Antibody Fv substitutions against a non-cytoplasmic protein

The target, known here only as a non-cytoplasmic protein and possibly one domain of it, has this sequence: MNYRDFITDCISGGYNVHISVTEKRVHIISEMTSASYPKKEINLDELQAYVYYMNNFGSQITTEGL

The starting antibody Fv has these heavy and light variable domains: VH: QVQLEQSGAEVKKPGSSVKVSCKASGPSFTNYFISWVRQAPGQGLEWMGRINLNNGRTNYAQKFQGRVTFTADKSTATSYMELRSLKSEDTAVYYCARRRVYSDSNAMDVWGLGTTVTVSS VL: DIVMTQSPLSLPVIPGEPASISCRSSQSLPNSDVITPVDWYLQKPGQSPQLLIYLVDTRYSGVPDRFSGSGSGTDFTLTISRVEAEDVGVYYCLQGGEGGTYTFGGGTKLEIK

The two are predicted to dock like this:
Amino acid sequence: MNYRDFITDCISGGYNVHISVTEKRVHIISEMTSASYPKKEINLDELQAYVYYMNNFGSQITTEGL
Amino acid sequence: QVQLEQSGAEVKKPGSSVKVSCKASGPSFTNYFISWVRQAPGQGLEWMGRINLNNGRTNYAQKFQGRVTFTADKSTATSYMELRSLKSEDTAVYYCARRRVYSDSNAMDVWGLGTTVTVSS
Amino acid sequence: DIVMTQSPLSLPVIPGEPASISCRSSQSLPNSDVITPVDWYLQKPGQSPQLLIYLVDTRYSGVPDRFSGSGSGTDFTLTISRVEAEDVGVYYCLQGGEGGTYTFGGGTKLEIK
């Protein structure tokens, strides 16, 4: 599952999402479940744009290191 | 500074129910998740489920589905775990643990001291 | 619900020596590069569990840097670079599955020889 679909599934389930970007990984965290992606597989600019979009649509996605 | 205060030890007969409380002390907001974890004597940790104190949503481990109910009082940050149809194998220490929503993942960073429930046959 | 298989069950160590504890998840993953994070907890004798590592490899506040975590695919490892006497207890891994449920590993008892 790509990271956007994962985020959307968590939010549709009513869970808050936290995104933690480290040196080597992007962790997408929810109380339901979490997924961790190699940083090199994620376009961080696209991720940031997606977070901004979803938050403007009323989602509550928090980030660290993005 | 945050502590989880659990209700006192319980001795129960088979077939009855038990309800354990877990109250967060100190300043708190509704953005908590409370997990319940039990440990039978000499055994490992067993995750039972959790409740979102914000909206009351629950997730139960399959083993406990239909036998356990979590509730919460949002205004006092207190969670309750009720386990029904008790059997001797339900004898255990029952822990509550808190997860903060904003910065941590699924990690349980604050734990109660546990509530001993004894089911005598 | 997933199954977490933890090994070894018992781990006697000499103080100052390294120790390694592993967990394997029953979760089927289509891509070994995308993982579900694992947490590690320590329960010292007579105490409640305490958090050591979360998000596979992130140390919780106040945890000494001799503790480290790693993972790939369904395999996860907790490493203690130099065991100290205060490290005794039972170590548990924890992973979340689809549907928002979580499963502990069976535990590894770390003992001083």
């Amino acid at each position: 599952m790509n990271y956007r679909d994962f985020i959307t599934d968590c939010i549709s389930g009513g869970y808050n999402v936290h995104i933690s970007v480290t040196e080597k990984r992007v962790h997408i965290i929810s109380e339901m479940t979490s997924a961790s992606y190699p940083k090199k597989e994620i376009n961080l600019d696209e991720l940031q744009a997606y977070v901004y979009y979803m938050n403007n649509f009323g989602s509550q996605i928090t980030t660290e290191g993005l | 500074q945050v502590q989880l205060e659990q209700s006192g030890a319980e001795v129960k007969k088979p077939g009855s129910s038990v309800k354990v409380s877990c109250k967060a002390s100190g300043p708190s907001f509704t953005n908590y998740f409370i997990s319940w974890v039990r440990q039978a004597p000499g055994q490992g940790l067993e995750w039972m489920g959790r409740i979102n104190l914000n909206n009351g949503r629950t997730n139960y481990a399959q083993k406990f589905q239909g036998r356990v109910t979590f509730t919460a009082d949002k205004s006092t940050a207190t969670s309750y775990m009720e386990l029904r149809s008790l059997k001797s194998e339900d004898t255990a220490v029952y822990y509550c643990a808190r997860r903060r929503v904003y910065s941590d993942s699924n990690a349980m960073d604050v734990w109660g001291l546990g509530t001993t429930v004894t089911v005598s046959s | 619900d997933i199954v977490m298989t933890q090994s070894p069950l018992s781990l006697p160590v000499i103080p100052g020596e390294p120790a390694s504890i592993s967990c394997r998840s029953s979760q089927s993953l289509p891509n070994s590069d995308v993982i579900t994070p694992v947490d590690w907890y320590l329960q010292k004798p007579g105490q409640s569990p305490q958090l050591l590592i979360y998000l596979v490899d992130t140390r919780y506040s106040g945890v000494p840097d001799r503790f480290s975590g790693s993972g790939s695919g369904t395999d996860f490892t907790l490493t203690i670079s130099r065991v100290e006497a205060e490290d005794v207890g039972v170590y548990y891994c924890l992973q979340g599955g689809e549907g928002g449920t979580y499963t502990f590993g069976g535990g590894t008892k770390l003992e001083i020889k």

Heavy-chain residues carry the prefix H: and light-chain residues the prefix L:, while residues without a prefix, such as H18, belong to the target. Numbering runs sequentially along each chain and follows no antibody scheme.

The site centres on a target loop, S30 to T33, and its flanking strands. One strand carries R25, H27 and I29, and the other runs from S34 to P38. Nearby lie N16, the strand residues H18, S20 and E64, and E41 on a helix. At the start, the heavy chain meets H18 and E31, while the light chain lies along both flanking strands.

All structures here are models, and computation alone decides whether a substitution strengthens, weakens or maintains binding. Each design is built on and compared with the working design, the best so far.

Design 1. With L:E98Q, in CDR-L3, predicted affinity is essentially unchanged. The glutamate has no consistent target contact, and the variant's pose is too uncertain to place the glutamine. Removing this charge seems to matter little by itself, and the starting Fv remains the working design.

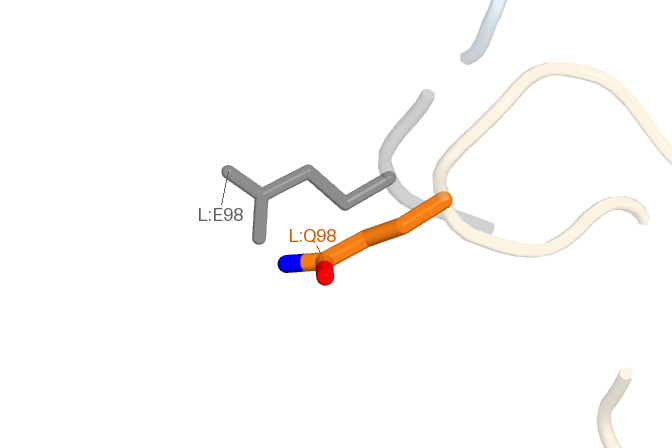
L:E98Q has no target residue near enough to draw; close-ups show the old side chain in gray, the new one in orange and target residues in blue. Dashes in these pictures mark polar contacts in a single prediction; the text follows the consensus of the predictions, so the two can differ.

Design 2. H:R99D and H:Y102S, both in CDR-H3, come out behind in the prediction. H:R99 only grazes E31, and H:Y102 makes a backbone hydrogen bond with H18. The variant has no reliable pose. Aspartate would put a negative charge near the acidic E31, and serine gives up an aromatic ring, but either could be responsible. Neither is kept.

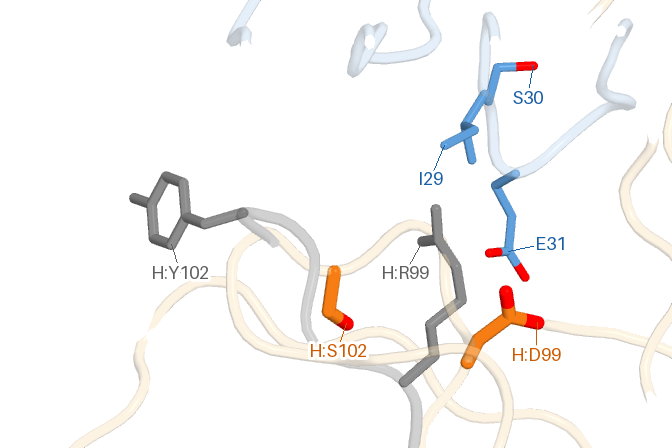
H:R99D and H:Y102S, with the variant laid onto the earlier pose, beside I29, S30 and E31.

Design 3. H:S105L in CDR-H3 and L:V56I in CDR-L2 are predicted to stabilize the complex. The serine brushes I29, whereas the leucine finds no lasting contact. L:V56 has no regular partner, but the longer isoleucine reaches R25, whose side chain offers a nonpolar stem to rest against. The pose also shifts: H:Y102 now lies against N16, and H:D104 hydrogen-bonds to H18 through both backbone and side chain, while H:R50 leaves E31 and L:I35 loses its packing with S36. The gain cannot be assigned to either substitution, and both enter the working design.

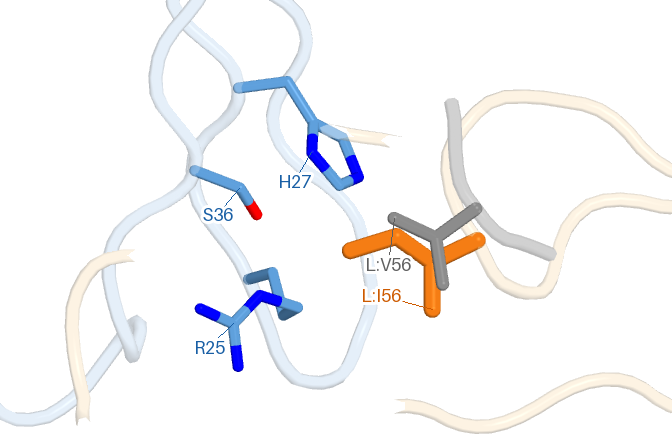
L:V56I shown with R25, H27 and S36.

Design 4. With H:D104E in CDR-H3 and L:D33W in CDR-L1, predicted affinity is much lower. H:D104 hydrogen-bonds to H18 and S20 and sits against E64 despite their shared charge. L:D33 makes a backbone hydrogen bond with R25 and touches P38, close to the acidic E41. The new side chains cannot be placed with confidence. Glutamate's extra carbon may spoil the hydrogen-bond geometry, or tryptophan may be too bulky beside P38. Both are dropped.

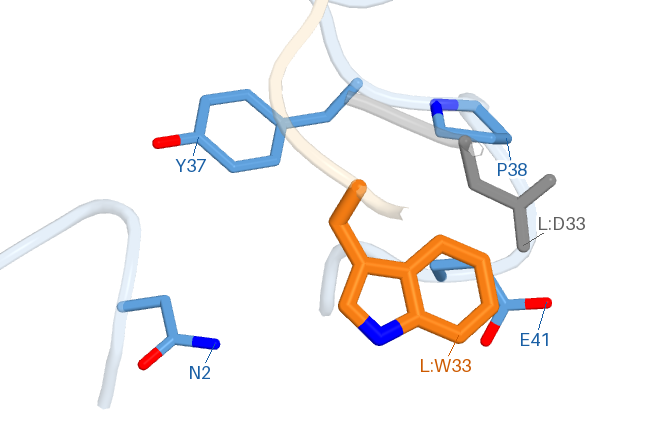
L:D33W shown with N2, Y37, P38 and E41.

Design 5. H:S103N in CDR-H3, together with L:L55G in CDR-L2, falls far behind in the prediction. H:S103 makes only glancing contact with H18 and I29, while L:L55 rests on H27 and I29. No dependable model of the variant emerges. Glycine would strip away that nonpolar packing, a plausible cause, although the larger asparagine may also contribute. The working design stands.

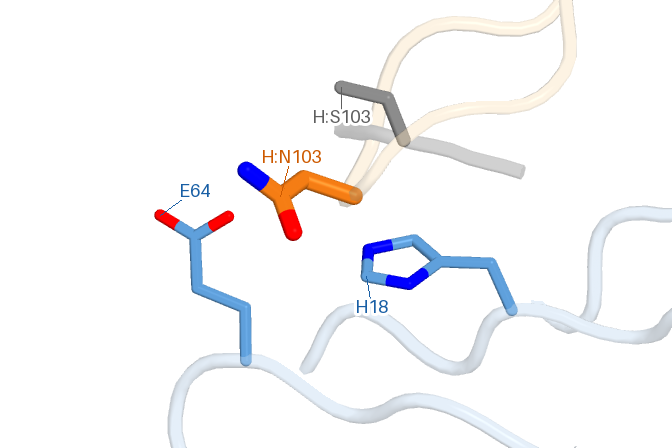
H:S103N shown with H18 and E64.

Design 6. H:D104Y and L:I35V, in CDR-H3 and CDR-L1, are predicted to destabilize the complex greatly. Beforehand, the aspartate bonds to H18 and S20, and the isoleucine leans on R25 while its backbone pairs with that of S36. The new binding geometry is unresolved. Valine is a modest trim that should leave backbone pairing possible, so suspicion falls more on fitting a large ring into the aspartate's polar niche. The pair is discarded.

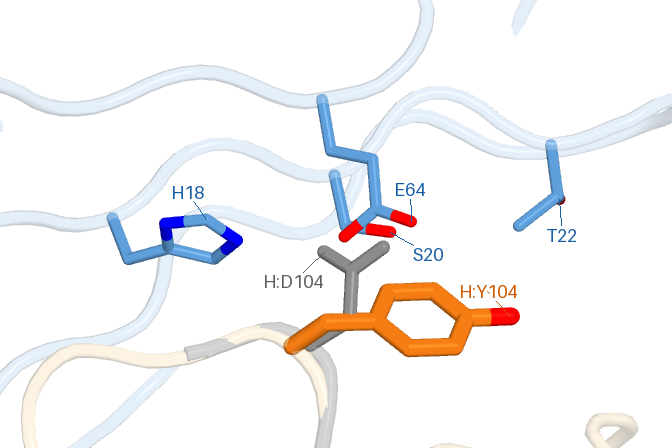
H:D104Y shown with H18, S20, T22 and E64.

Design 7. For H:Y102H in CDR-H3 with L:L55F in CDR-L2, predicted affinity is far lower. In the working design, the tyrosine lies against N16 and E31 and hydrogen-bonds to E31, while the leucine covers H27 and I29. The variant yields no trustworthy pose. Histidine lacks tyrosine's reach, and a rigid phenyl ring may fit poorly where leucine sits, but these effects cannot be separated. Neither substitution is retained.

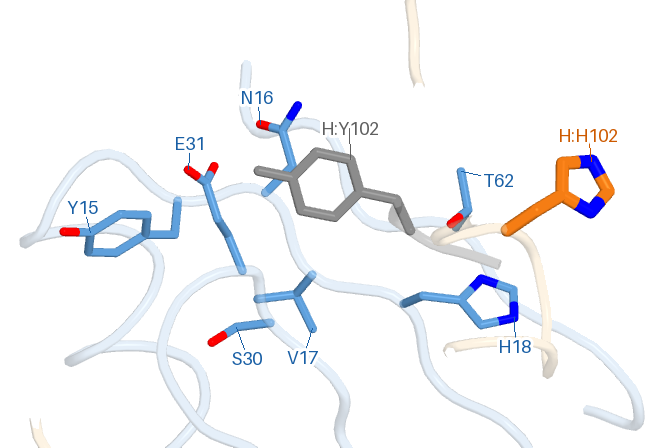
H:Y102H, with the variant laid onto the earlier pose, among Y15, N16, V17, H18, S30, E31 and T62.

Design 8. L:D33N in CDR-L1, combined with L:E98Q in CDR-L3, comes out ahead in the prediction. The aspartate sits near the like charge of E41. Asparagine, similar in size but neutral, packs against E41 and hydrogen-bonds to it, keeping the P38 contact but giving up the backbone bond with R25. L:Q98 just brushes M32 and T33, where the glutamate has no stable contact. Elsewhere, H:R50 returns to E31 and H:Y102 bonds to N16. Because L:E98Q alone made little difference in design 1, L:D33N is the likelier source of the gain, trading repulsion for a hydrogen bond. Both are carried forward.

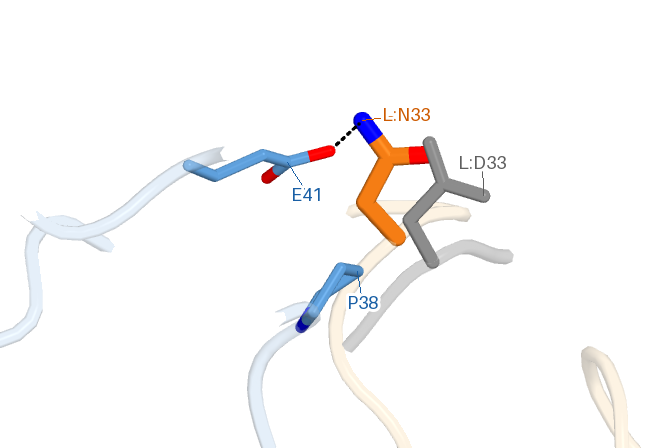
L:D33N shown with P38 and E41.

Design 9. H:Y102F in CDR-H3 and L:N33D in CDR-L1 give a much lower predicted affinity. Phenylalanine still rests on N16 but, lacking the hydroxyl, loses the hydrogen bond to it. The aspartate recovers the backbone bond with R25, yet replaces the hydrogen bond to E41 with a close like charge. H:R50 also slips off E31. This fits the reading of design 8, though the missing hydroxyl may share the cost. The working design keeps its tyrosine and asparagine.

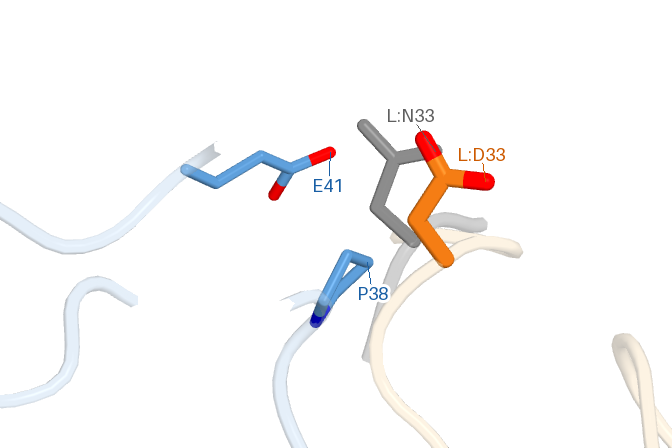
L:N33D shown with P38 and E41.

Design 10. H:R57D, in CDR-H2, is predicted to destabilize the complex severely. The arginine begins near G13 and Y15, but in the working design it forms a salt bridge with E31. Although the variant's pose is uncertain, a short acidic side chain cannot supply that bridge and would probably repel E31. As a lone substitution, this ties the loss to position H:57, and the arginine stays.

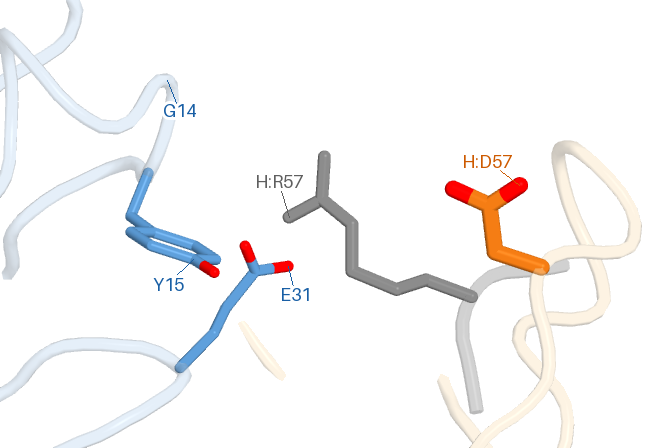
H:R57D shown with G14, Y15 and E31.

Design 11. H:S103G in CDR-H3 and L:V34E in CDR-L1 come out far behind in the prediction. The serine lightly touches H18 and I29, and the valine sits against the ring of Y37. The variant cannot be positioned reliably. Glutamate would put a charge into a nonpolar contact, while glycine could loosen CDR-H3, and either might explain the drop. Both are set aside.

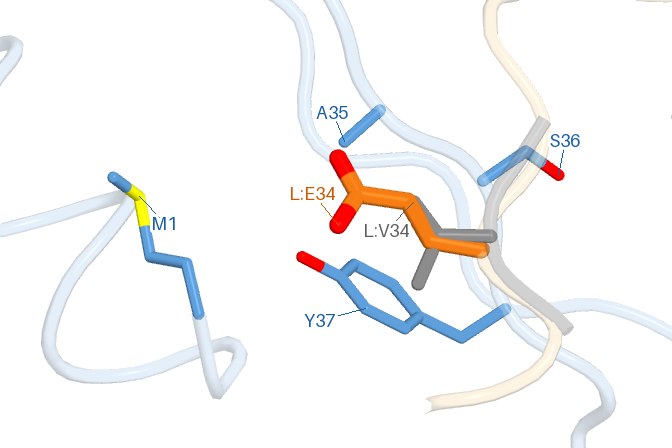
L:V34E shown with M1, A35, S36 and Y37.

Design 12. With H:Y102P and H:D104Q, both in CDR-H3, predicted affinity is sharply lower. The tyrosine packs and hydrogen-bonds with N16, and the aspartate bonds to H18 and S20. The model settles on no convincing replacement for these contacts. Proline removes the aromatic ring and constrains the backbone. Glutamine would relieve the like charge near E64, but shares the extra length of glutamate in design 4, and any relief is not enough to rescue this pair. Neither goes forward.

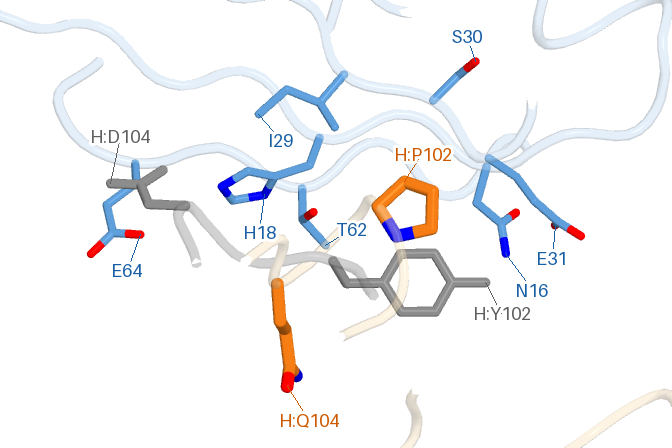
H:Y102P and H:D104Q, with the variant laid onto the earlier pose, among N16, H18, I29, S30, E31, T62 and E64.

Design 13. L:I35T, in CDR-L1, comes out ahead in the prediction. Threonine preserves the backbone pairing with S36 but gives up isoleucine's packing against R25. Across the interface, H:Y102 gains contact with S30 and E31 and moves its hydrogen bond from N16 to E31, while H:R50 loses its packing there. The local contacts do not explain the gain, though a smaller, polar residue may let the Fv settle more comfortably. Isoleucine's bulk appears dispensable, which also points toward H:D104Y as the problem in design 6. The threonine joins the working design.

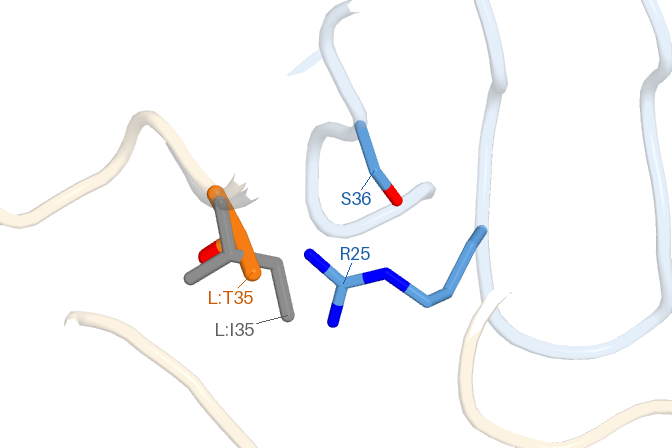
L:I35T shown with R25 and S36.

Design 14. H:Y102Q in CDR-H3 and L:L55N in CDR-L2 are predicted to destabilize the complex substantially. The tyrosine spans N16, S30 and E31, bonding to the last, and the leucine still lies over H27 and I29. Where the variant sits is unclear. Glutamine can hydrogen-bond but has no broad ring, and asparagine is a polar substitute on a largely nonpolar patch. Either could cost packing, and the working design is unchanged.

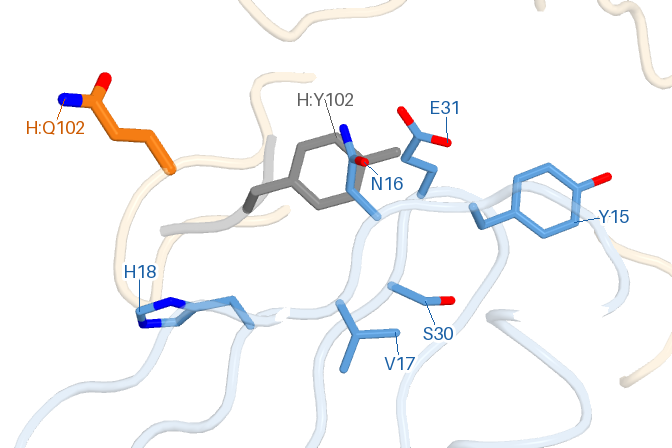
H:Y102Q shown with Y15, N16, V17, H18, S30 and E31.

Design 15. With L:G97N, in CDR-L3, predicted affinity is higher. Glycine only skims M32 and T33. Asparagine packs against both, hydrogen-bonds to the backbone of S30 and E31, and engages S34 through both backbone pairing and a side-chain bond. In addition, H:N59 meets M32 and L:G99 pairs with its backbone, although H:Y102 loses its hydrogen bond to E31. A short amide that can both donate and accept hydrogen bonds seems well matched to this loop's exposed backbone. The substitution is kept.

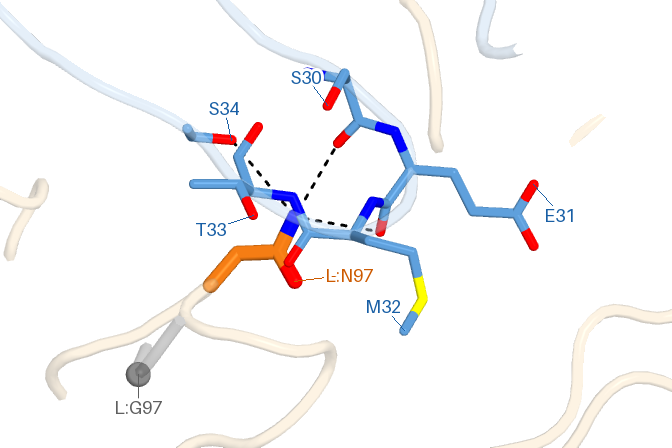
L:G97N, with the old binder laid onto the new pose, beside S30, E31, M32, T33 and S34.

Design 15 is the best overall, carrying H:S105L, L:D33N, L:I35T, L:V56I, L:G97N and L:E98Q. Its predicted affinity is far higher than that of the starting Fv, and its interface is modelled with moderate confidence.

Its sequences are: VH: QVQLEQSGAEVKKPGSSVKVSCKASGPSFTNYFISWVRQAPGQGLEWMGRINLNNGRTNYAQKFQGRVTFTADKSTATSYMELRSLKSEDTAVYYCARRRVYSDLNAMDVWGLGTTVTVSS VL: DIVMTQSPLSLPVIPGEPASISCRSSQSLPNSNVTTPVDWYLQKPGQSPQLLIYLIDTRYSGVPDRFSGSGSGTDFTLTISRVEAEDVGVYYCLQGNQGGTYTFGGGTKLEIK

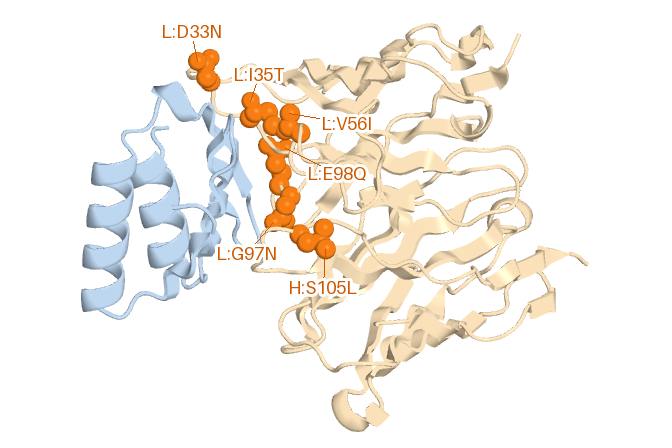
The whole final complex, with the target in pale blue, the binder in pale orange and side chains that differ from the start as orange spheres.

The predictions favor a binder that surrounds the S30 to T33 loop with polar partners. E31 takes a positive charge from H:R57, hydrogen bonds from H:R50 and H:N52, and packing from H:F33 and H:V101. A short amide at L:97 bonds to the loop and S34, while L:G99 and L:G100 pair with the backbone of M32. Along the adjoining strand, the models prefer threonine to isoleucine at L:35, whose backbone pairs with S36, and appear to prefer a neutral amide at L:33 facing E41. Single substitutions support H:R57, L:T35 and L:N97 most directly.

The remaining preferences rest on paired substitutions and are less certain. They are tyrosine at H:102 against N16, H18 and S30, a short aspartate at H:104 for H18 and S20, and aliphatic side chains at L:34, L:55 and L:56 for Y37, the H27 and I29 patch, and R25, respectively. The predictions argue against acidic residues facing E31 or E41 and, more tentatively, against lengthening H:104, replacing H:Y102 or H:S103, putting a charge at L:34, or exchanging L:L55 for a tiny, polar or aromatic residue.